Q: The target is acetylglutamate kinase: MRVGVEMLYYEQNVDYPPFTLSRAQMELRDRVRMLWEQHDTWTLSAITSLVFGLPNADAVVSRLLRNPDDFKQVLQLYYGERIASNFRDLLKAHLSIAADLVNAAKAGDANAANAIERKWYANADAIAVLLGSINPYWPQEQWRRMLYRHLELVKRIAVDMLNGRYPASIAAYDENELHTLVMADVMSGGIIHQFHIT

The starting nanobody is: QVQLQESGGGLVQAGGSLRLSCAASGRTSRLYLMGWFRQAPGKEREFVAAVRWVAPITYNADSVKGRFTISRDNAKNTVSLQMNSLKPEDTAVYYCAAEVKPPGSIRSDIYWGQGTQVTVSS

Here is the predicted structure of the unmutated complex.
Amino acid sequence: MRVGVEMLYYEQNVDYPPFTLSRAQMELRDRVRMLWEQHDTWTLSAITSLVFGLPNADAVVSRLLRNPDDFKQVLQLYYGERIASNFRDLLKAHLSIAADLVNAAKAGDANAANAIERKWYANADAIAVLLGSINPYWPQEQWRRMLYRHLELVKRIAVDMLNGRYPASIAAYDENELHTLVMADVMSGGIIHQFHIT
Amino acid sequence: QVQLQESGGGLVQAGGSLRLSCAASGRTSRLYLMGWFRQAPGKEREFVAAVRWVAPITYNADSVKGRFTISRDNAKNTVSLQMNSLKPEDTAVYYCAAEVKPPGSIRSDIYWGQGTQVTVSS
């Protein structure tokens, strides 16, 4: 079941308030923010190249698929190789399913697009399960709702682009960028709290 | 530039309630986080509560959990703090804070209000 634009909130005891971070806390936050910004950057590039059939599409998709490896390098420092690799693999699948969805939508194959979209949301559920299982400051339901919102925005970027609504596609990207920064700060904030980074 | 206007402070008896409001104006299209800090005389400014602007995730300091509720109204660019079961220890100047995320930066701009006095008498 999906929630519209309103997300359920949760109460959290905050020892590390979001407005004031130590140097070490800020460095982690900034690193995770960069990972999510690069995720957005290469997602937009990949959507653009696929939608318009650009000759660079394979190279751009290849670069986007490096982003999960970059996430692994950060998560591995805290959760070890096995967990970080599981996240990397789920995120790689996430990006591959998104590319498949764009291609199905471009082809006008509504049945394929719907089936792929269901797989995309099931993959998001799996990511939320993983994250919720490893950090008590990462409630699974909160991650599911944040990921669903992200997927909705990415779909809007692609659909508006396919239909020639370019200003609307860009507005959806800007909204998505701010949303993924929330996801980034939830991610780094949970690590800061769980591992007592000071 | 973002400007923050606080209201709702005052004098109240212990056990009473107050509602603070903070309205943001100016370049608010990239509001990211709004919240409240407080500072009692001779003490450092301390975090009270915050709410994320894009997703309504809230944060509360332990000292106010269960007594204070933060809320937002995105249409009015306003954050509110409902303070119930007030104690003399809650006496402080309460400051509104806003984080704005400029495009193309991994850093944020943080804006502060001028503060509003809350006094809880025993």
């Amino acid at each position: 079941m999906r929630v519209g634009v309103e997300m359920l909130y949760y109460e959290q005891n905050v020892d590390y308030p979001p407005f004031t971070l130590s140097r070490a806390q800020m460095e982690l936050r900034d690193r995770v923010r960069m990972l999510w910004e690069q995720h957005d950057t290469w997602t937009l590039s990949a959507i653009t190249s696929l939608v318009f059939g650009l000759p660079n599409a394979d190279a751009v998709v290849s670069r986007l698929l490096r982003n999960p490896d970059d996430f692994k390098q950060v998560l591995q420092l805290y959760y070890g190789e096995r967990i970080a690799s599981n996240f990397r693999d789920l995120l790689k699948a996430h990006l591959s399913i998104a590319a498949d969805l764009v291609n199905a939508a471009k082809a006008g194959d509504a049945n394929a697009a719907n089936a792929i979209e269901r797989k995309w949301y099931a993959n998001a559920d799996a990511i939320a399960v993983l994250l919720g299982s490893i950090n008590p400051y990462w409630p699974q339901e909160q991650w599911r709702r944040m990921l669903y919102r992200h997927l909705e925005l990415v779909k809007r970027i692609a659909v508006d682009m396919l239909n020639g609504r370019y200003p609307a596609s860009i507005a959806a990207y800007d909204e998505n960028e701010l949303h993924t920064l929330v996801m980034a700060d939830v991610m780094s904030g949970g690590i800061i709290h769980q591992f007592h980074i000071t | 530039q973002v400007q923050l206007q606080e209201s709702g402070g005052g004098l109240v008896q212990a056990g009473g309630s107050l509602r603070l409001s903070c309205a943001a104006s100016g370049r608010t299209s990239r509001l990211y986080l709004m919240g409240w800090f407080r500072q009692a005389p001779g003490k450092e400014r301390e975090f009270v509560a915050a709410v994320r602007w894009v997703a309504p995730i809230t944060y509360n300091a332990d000292s106010v959990k269960g007594r204070f509720t933060i809320s937002r109204d995105n249409a009015k660019n306003t954050v509110s703090l409902q303070m119930n079961s007030l104690k003399p220890e809650d006496t402080a100047v309460y400051y509104c804070a806003a984080e704005v995320k400029p495009p193309g930066s991994i850093r944020s701009d943080i804006y502060w209000g001028q503060g509003t006095q809350v006094t809880v008498s025993s």

A: Every structure and outcome here is a computed prediction, with no laboratory measurement behind it.

Q: In the first round, would Gly35Tyr in the binder's CDR1 disrupt binding to the target?

A: Yes, predicted binding is severely disrupted. Gly35 only grazes target Phe19, and the tyrosine variant cannot be placed reliably. There may be no room for a ring here.

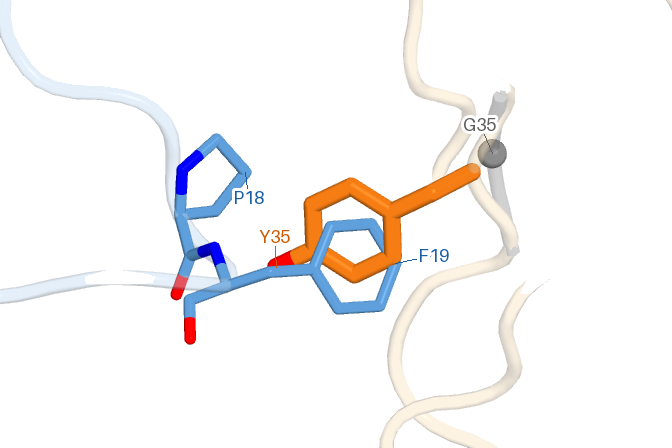
Gly35Tyr overlaid on the parent's pose near target Pro18 and Phe19, with the old residue gray, the new orange and the target blue. Here and below, any dashes link polar atoms that lie close in one sampled model; a bond that most other predictions lack is treated as absent in the text.

Q: Does Tyr32Glu + Arg52Leu + Ala97Phe, spanning all three CDRs, sacrifice binding strength?

A: Yes, much of the predicted strength goes. In the parent sequence, Tyr32 packs against and hydrogen-bonds to target Leu181, Val182 and Asp185, Arg52 forms a salt bridge with that aspartate, and Ala97 touches target Phe19. The variant has no dependable pose. Glutamate might repel the aspartate, but no single mutation can be blamed.

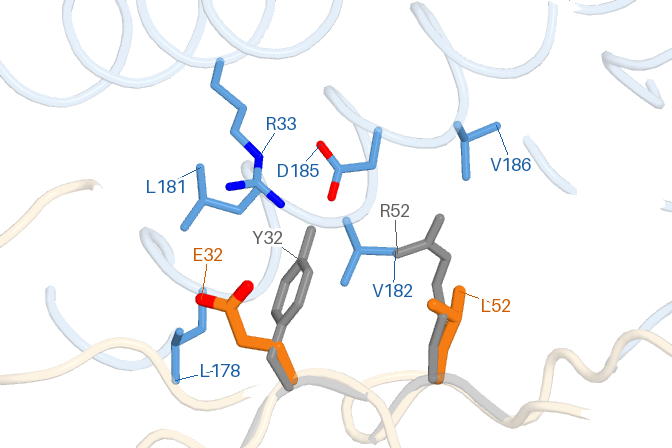
Tyr32Glu + Arg52Leu overlaid on the parent's pose near target Leu181, Val182 and Asp185.

Q: Is Ile57Asn, in CDR2, deleterious to binding?

A: Yes, it is predicted to be deleterious. Isoleucine rests against target Tyr10 and Gln142, whereas asparagine meets target Asn13 instead. A polar amide probably fills the original niche less well.

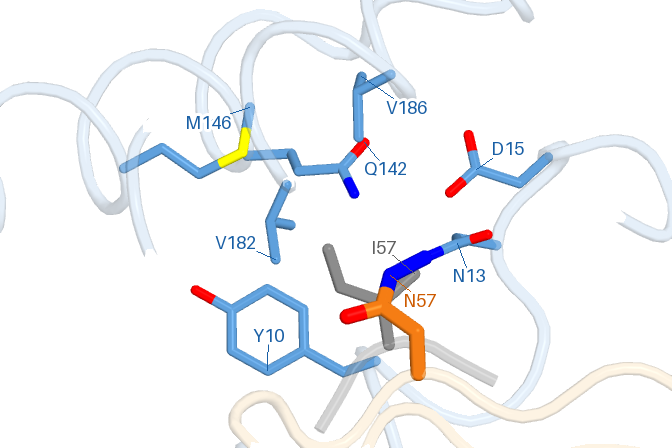
Ile57Asn with target Tyr10, Asn13 and Gln142.

Q: Suppose CDR2 carried Arg52Tyr. Would the nanobody become a poorer binder?

A: No, a better one in the predictions, and this becomes the parent sequence. Tyrosine keeps the contact with target Val182 but gives up the salt bridge to target Asp185. Binder Pro56 also gains a backbone hydrogen bond with target Tyr10, so the ring may help seat the loop against that strand.

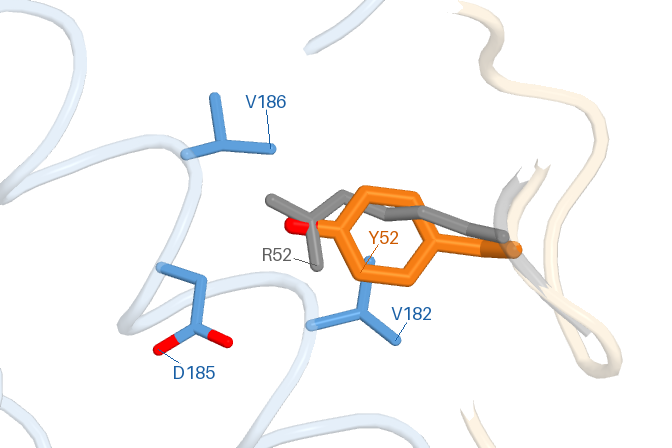
Arg52Tyr with target Val182, Asp185 and Val186.

Q: Would Tyr59Lys, also in CDR2, disrupt binding?

A: No, modelled binding looks undisturbed, though the mutation is not kept. Tyrosine lies against target Gln12, Val14 and Pro18, while lysine merely brushes target Gln12 and Tyr16. The ring's packing seems dispensable.

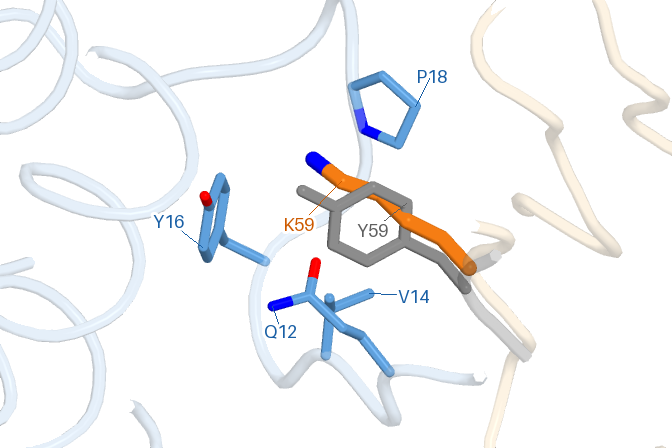
Tyr59Lys with target Gln12, Val14, Tyr16 and Pro18.

Q: Does Pro56Asn, in the same loop, sacrifice binding strength?

A: Yes, predicted strength falls. Proline packs against target Tyr9 and makes the backbone bond to target Tyr10. Asparagine holds no lasting contact, the pose shifts, and binder Leu33 and Tyr59 leave target Pro18. Proline's rigidity may keep the backbone positioned for pairing.

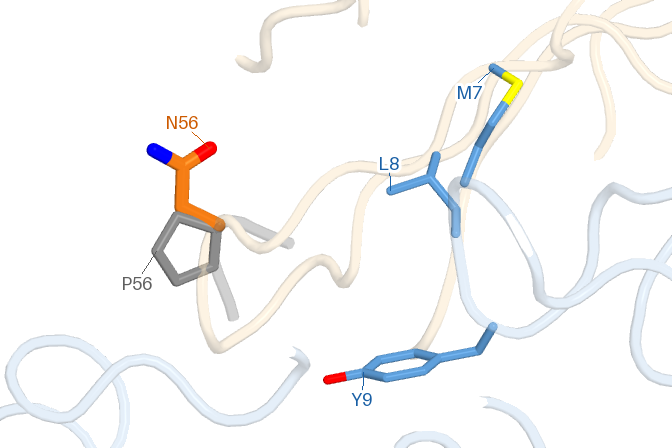
Pro56Asn with target Met7, Leu8 and Tyr9.

Q: Is Arg107Tyr, in CDR3, deleterious to binding?

A: No, it is computed to be neutral, and the parent sequence stays. Arginine forms a salt bridge with target Asp30 but sits near the like-charged target Arg29; tyrosine just skims the aspartate. Losing both attraction and repulsion may even out.

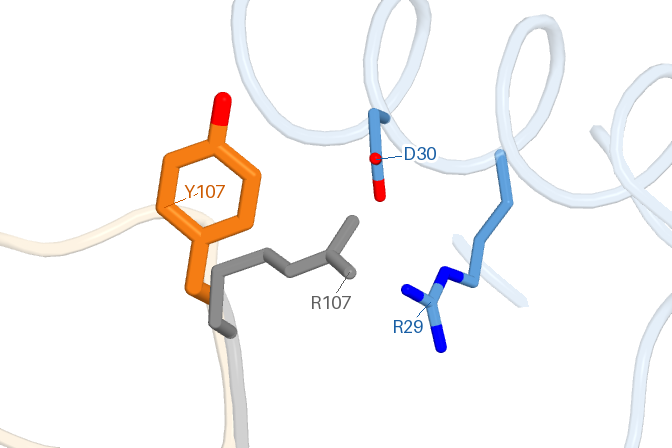
Arg107Tyr with target Arg29 and Asp30.

Q: Suppose Ile110Ala were present in CDR3. Would this be a poorer binder?

A: Yes, it is expected to be poorer. Isoleucine reaches target Phe19, while alanine makes no stable contact. A methyl group is probably too short to help bury that hydrophobic ring.

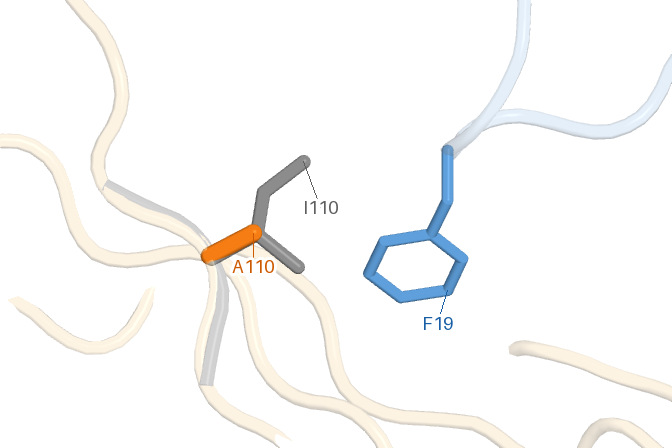
Ile110Ala with target Phe19.

Q: Would Arg107Lys disrupt binding?

A: No, predicted binding is about the same, and arginine stays. Lysine keeps the salt bridge to target Asp30 and avoids target Arg29, yet brings no clear gain. With tyrosine also tolerated, this position appears to matter little.

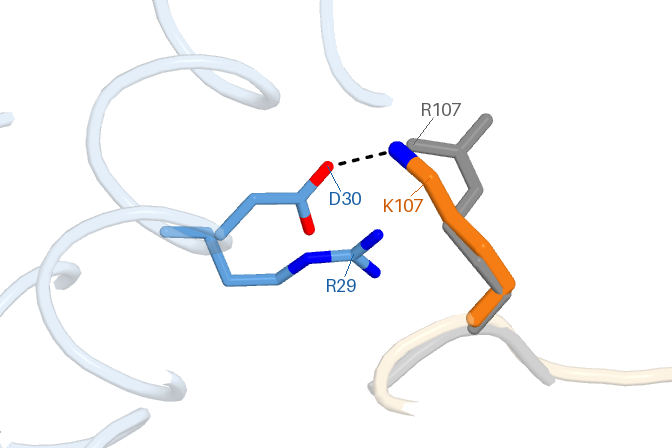
Arg107Lys with target Arg29 and Asp30.

Q: Does Tyr59Ile sacrifice binding strength?

A: No, modelled strength is preserved, and the parent sequence is unchanged. Isoleucine retains the nonpolar contacts with target Val14 and Pro18 but loses target Gln12. Like lysine, it suggests that no ring is needed here.

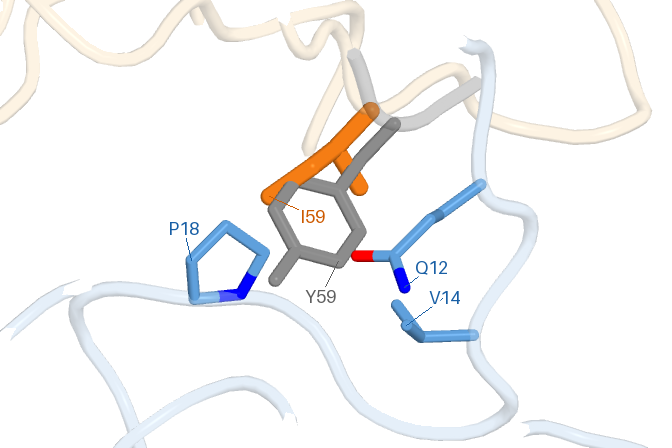
Tyr59Ile with target Gln12, Val14 and Pro18.

Q: Is Tyr32Asn + Val54His + Ile57Thr, across CDR1 and CDR2, deleterious to binding?

A: Yes, strongly so in the predictions. Asparagine still hydrogen-bonds to target Asp185 but loses tyrosine's packing and hydrogen bonds with target Leu181 and Val182. Histidine, like valine, touches target Leu178. Threonine trades packing against target Met146 for a hydrogen bond to target Gln142. Lost nonpolar contact may outweigh the new polar bonds, though this round cannot separate the mutations.

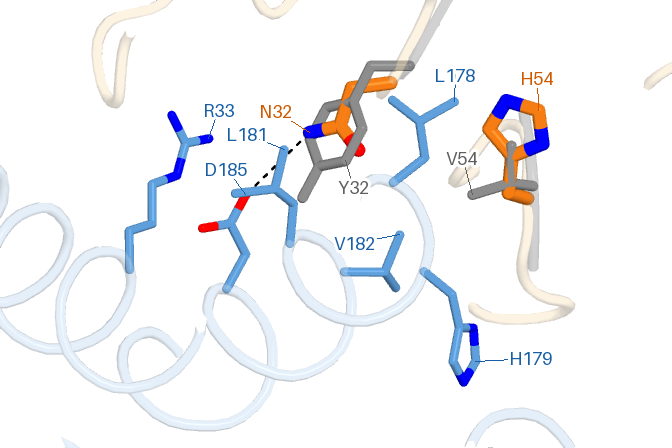
Tyr32Asn + Val54His with target Leu178, Leu181, Val182 and Asp185.

Q: Suppose Ile57Gly were present. Would binding be poorer?

A: Yes, predicted binding is poorer. Packing against target Met146 gives way to glancing contacts, and binder Pro56 loses its backbone bond to target Tyr10. Glycine probably both removes a hydrophobic anchor and loosens the loop.

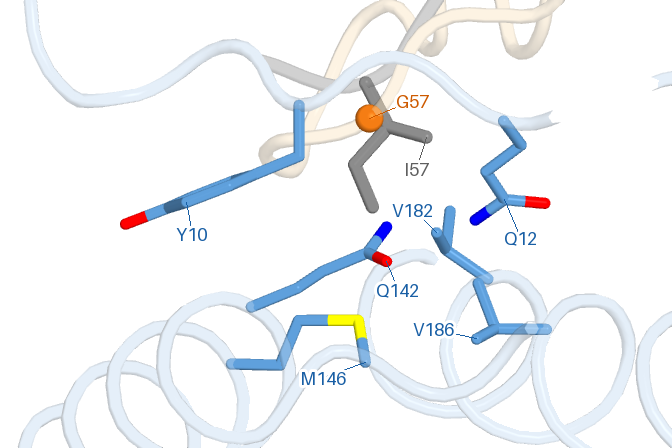
Ile57Gly with target Tyr10, Gln142 and Met146.

Q: Would Glu99Tyr, in CDR3, disrupt binding?

A: Yes, computed binding weakens. Glutamate's salt bridge to target Arg33 disappears. Tyrosine reaches target Phe19, but binder Ala97 loses its own contact with that ring. The charge pair seems worth more than added bulk.

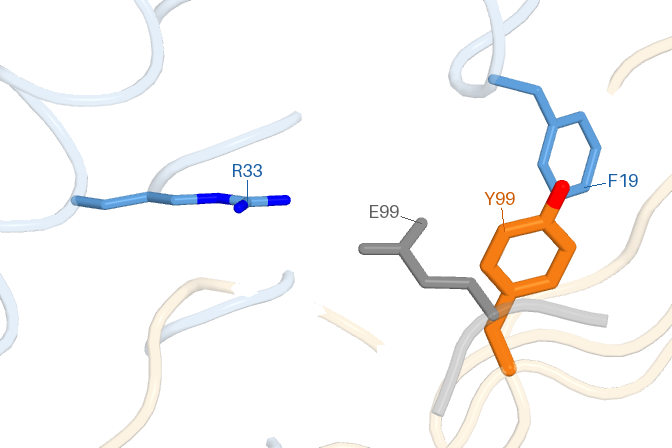
Glu99Tyr with target Phe19 and Arg33.

Q: Does Ala50Val + Ile57Lys + Glu99Ser, in CDR2 and CDR3, sacrifice binding strength?

A: Yes, predicted strength is sacrificed. Valine meets target Phe19 more fully than alanine does, but lysine loses target Met146 and serine loses the bridge to target Arg33. The pose shifts, and backbone bonds to target Tyr10 and Gln12 break. The losses at binder positions 57 and 99 echo earlier rounds, although each mutation's share is unknown.

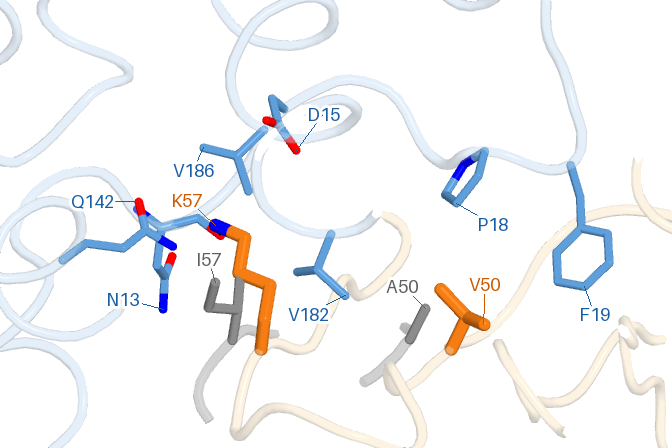
Ala50Val + Ile57Lys with target Pro18, Phe19, Gln142 and Val186.

Q: Is Tyr32His, in CDR1, deleterious to binding?

A: No, it is predicted to be advantageous, and it joins the parent sequence. Histidine keeps the packing against target Leu181 and Val182 and the hydrogen bond to target Asp185, while dropping tyrosine's bonds to the helix backbone. Binder Glu99 gains a salt bridge with target Arg29, though it also nears the like-charged aspartate, and binder Arg72 hydrogen-bonds to target Tyr9. The smaller ring may let the surrounding interface settle better.

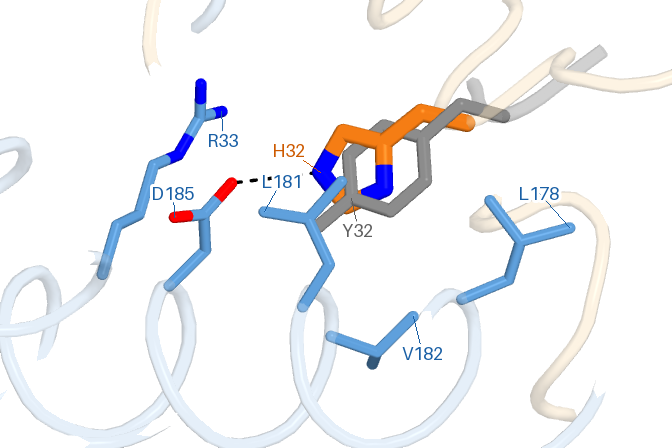
Tyr32His with target Leu181, Val182 and Asp185.

Q: Suppose Trp53Arg + Ala55Val + Lys101Val were present, in CDR2 and CDR3. Would this be a poorer binder?

A: No, it is modelled as a better one and becomes the parent sequence. Neither residue at binder position 53 holds a steady contact. Val55 keeps alanine's contact with target Val182 and adds target Met146. Val101 still touches target Leu181 but lacks lysine's salt bridge to target Glu37. Extra hydrophobic packing could explain the gain, but no mutation can be credited alone.

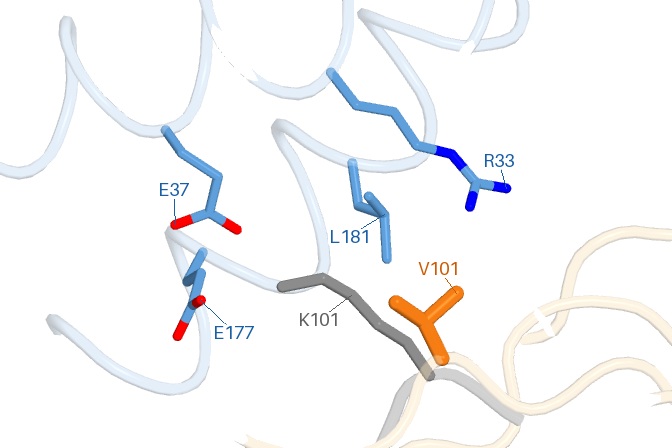
Lys101Val with target Arg33, Glu37, Glu177 and Leu181.

Q: Which design comes out best overall?

A: The one carrying Tyr32His + Arg52Tyr + Trp53Arg + Ala55Val + Lys101Val, predicted to bind far better than the start: QVQLQESGGGLVQAGGSLRLSCAASGRTSRLHLMGWFRQAPGKEREFVAAVYRVVPITYNADSVKGRFTISRDNAKNTVSLQMNSLKPEDTAVYYCAAEVVPPGSIRSDIYWGQGTQVTVSS

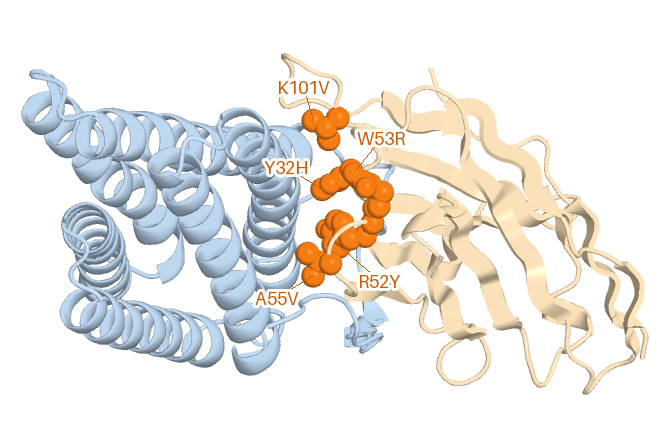
The final complex, with the target pale blue, the binder pale orange and the changed side chains as orange spheres.

Q: What does this target want from a binder?

A: The predictions favor close packing on the target helix bearing Leu181 and Val182. That means a ring at binder position 32 that also hydrogen-bonds to target Asp185, preferably histidine, and tyrosine over arginine at 52. Valines at 55 and 101 fit too, though they are supported only jointly with Arg53.

They also favor backbone pairing between CDR2 and the target strand at Tyr10 and Gln12, apparently supported by the binder's rigid Pro56 and hydrophobic Ile57. Target Phe19 suits a nonpolar surround that includes binder Leu33, Phe37, Ala97 and Ile110, while target Arg29 and Arg33 suit an acidic partner at binder position 99.

Binder positions 59 and 107 tolerate the substitutions tried. The changes to avoid are a bulky ring at 35, losing proline at 56, glycine or a polar residue at 57, removing the charge at 99 and trimming the side chain at 110.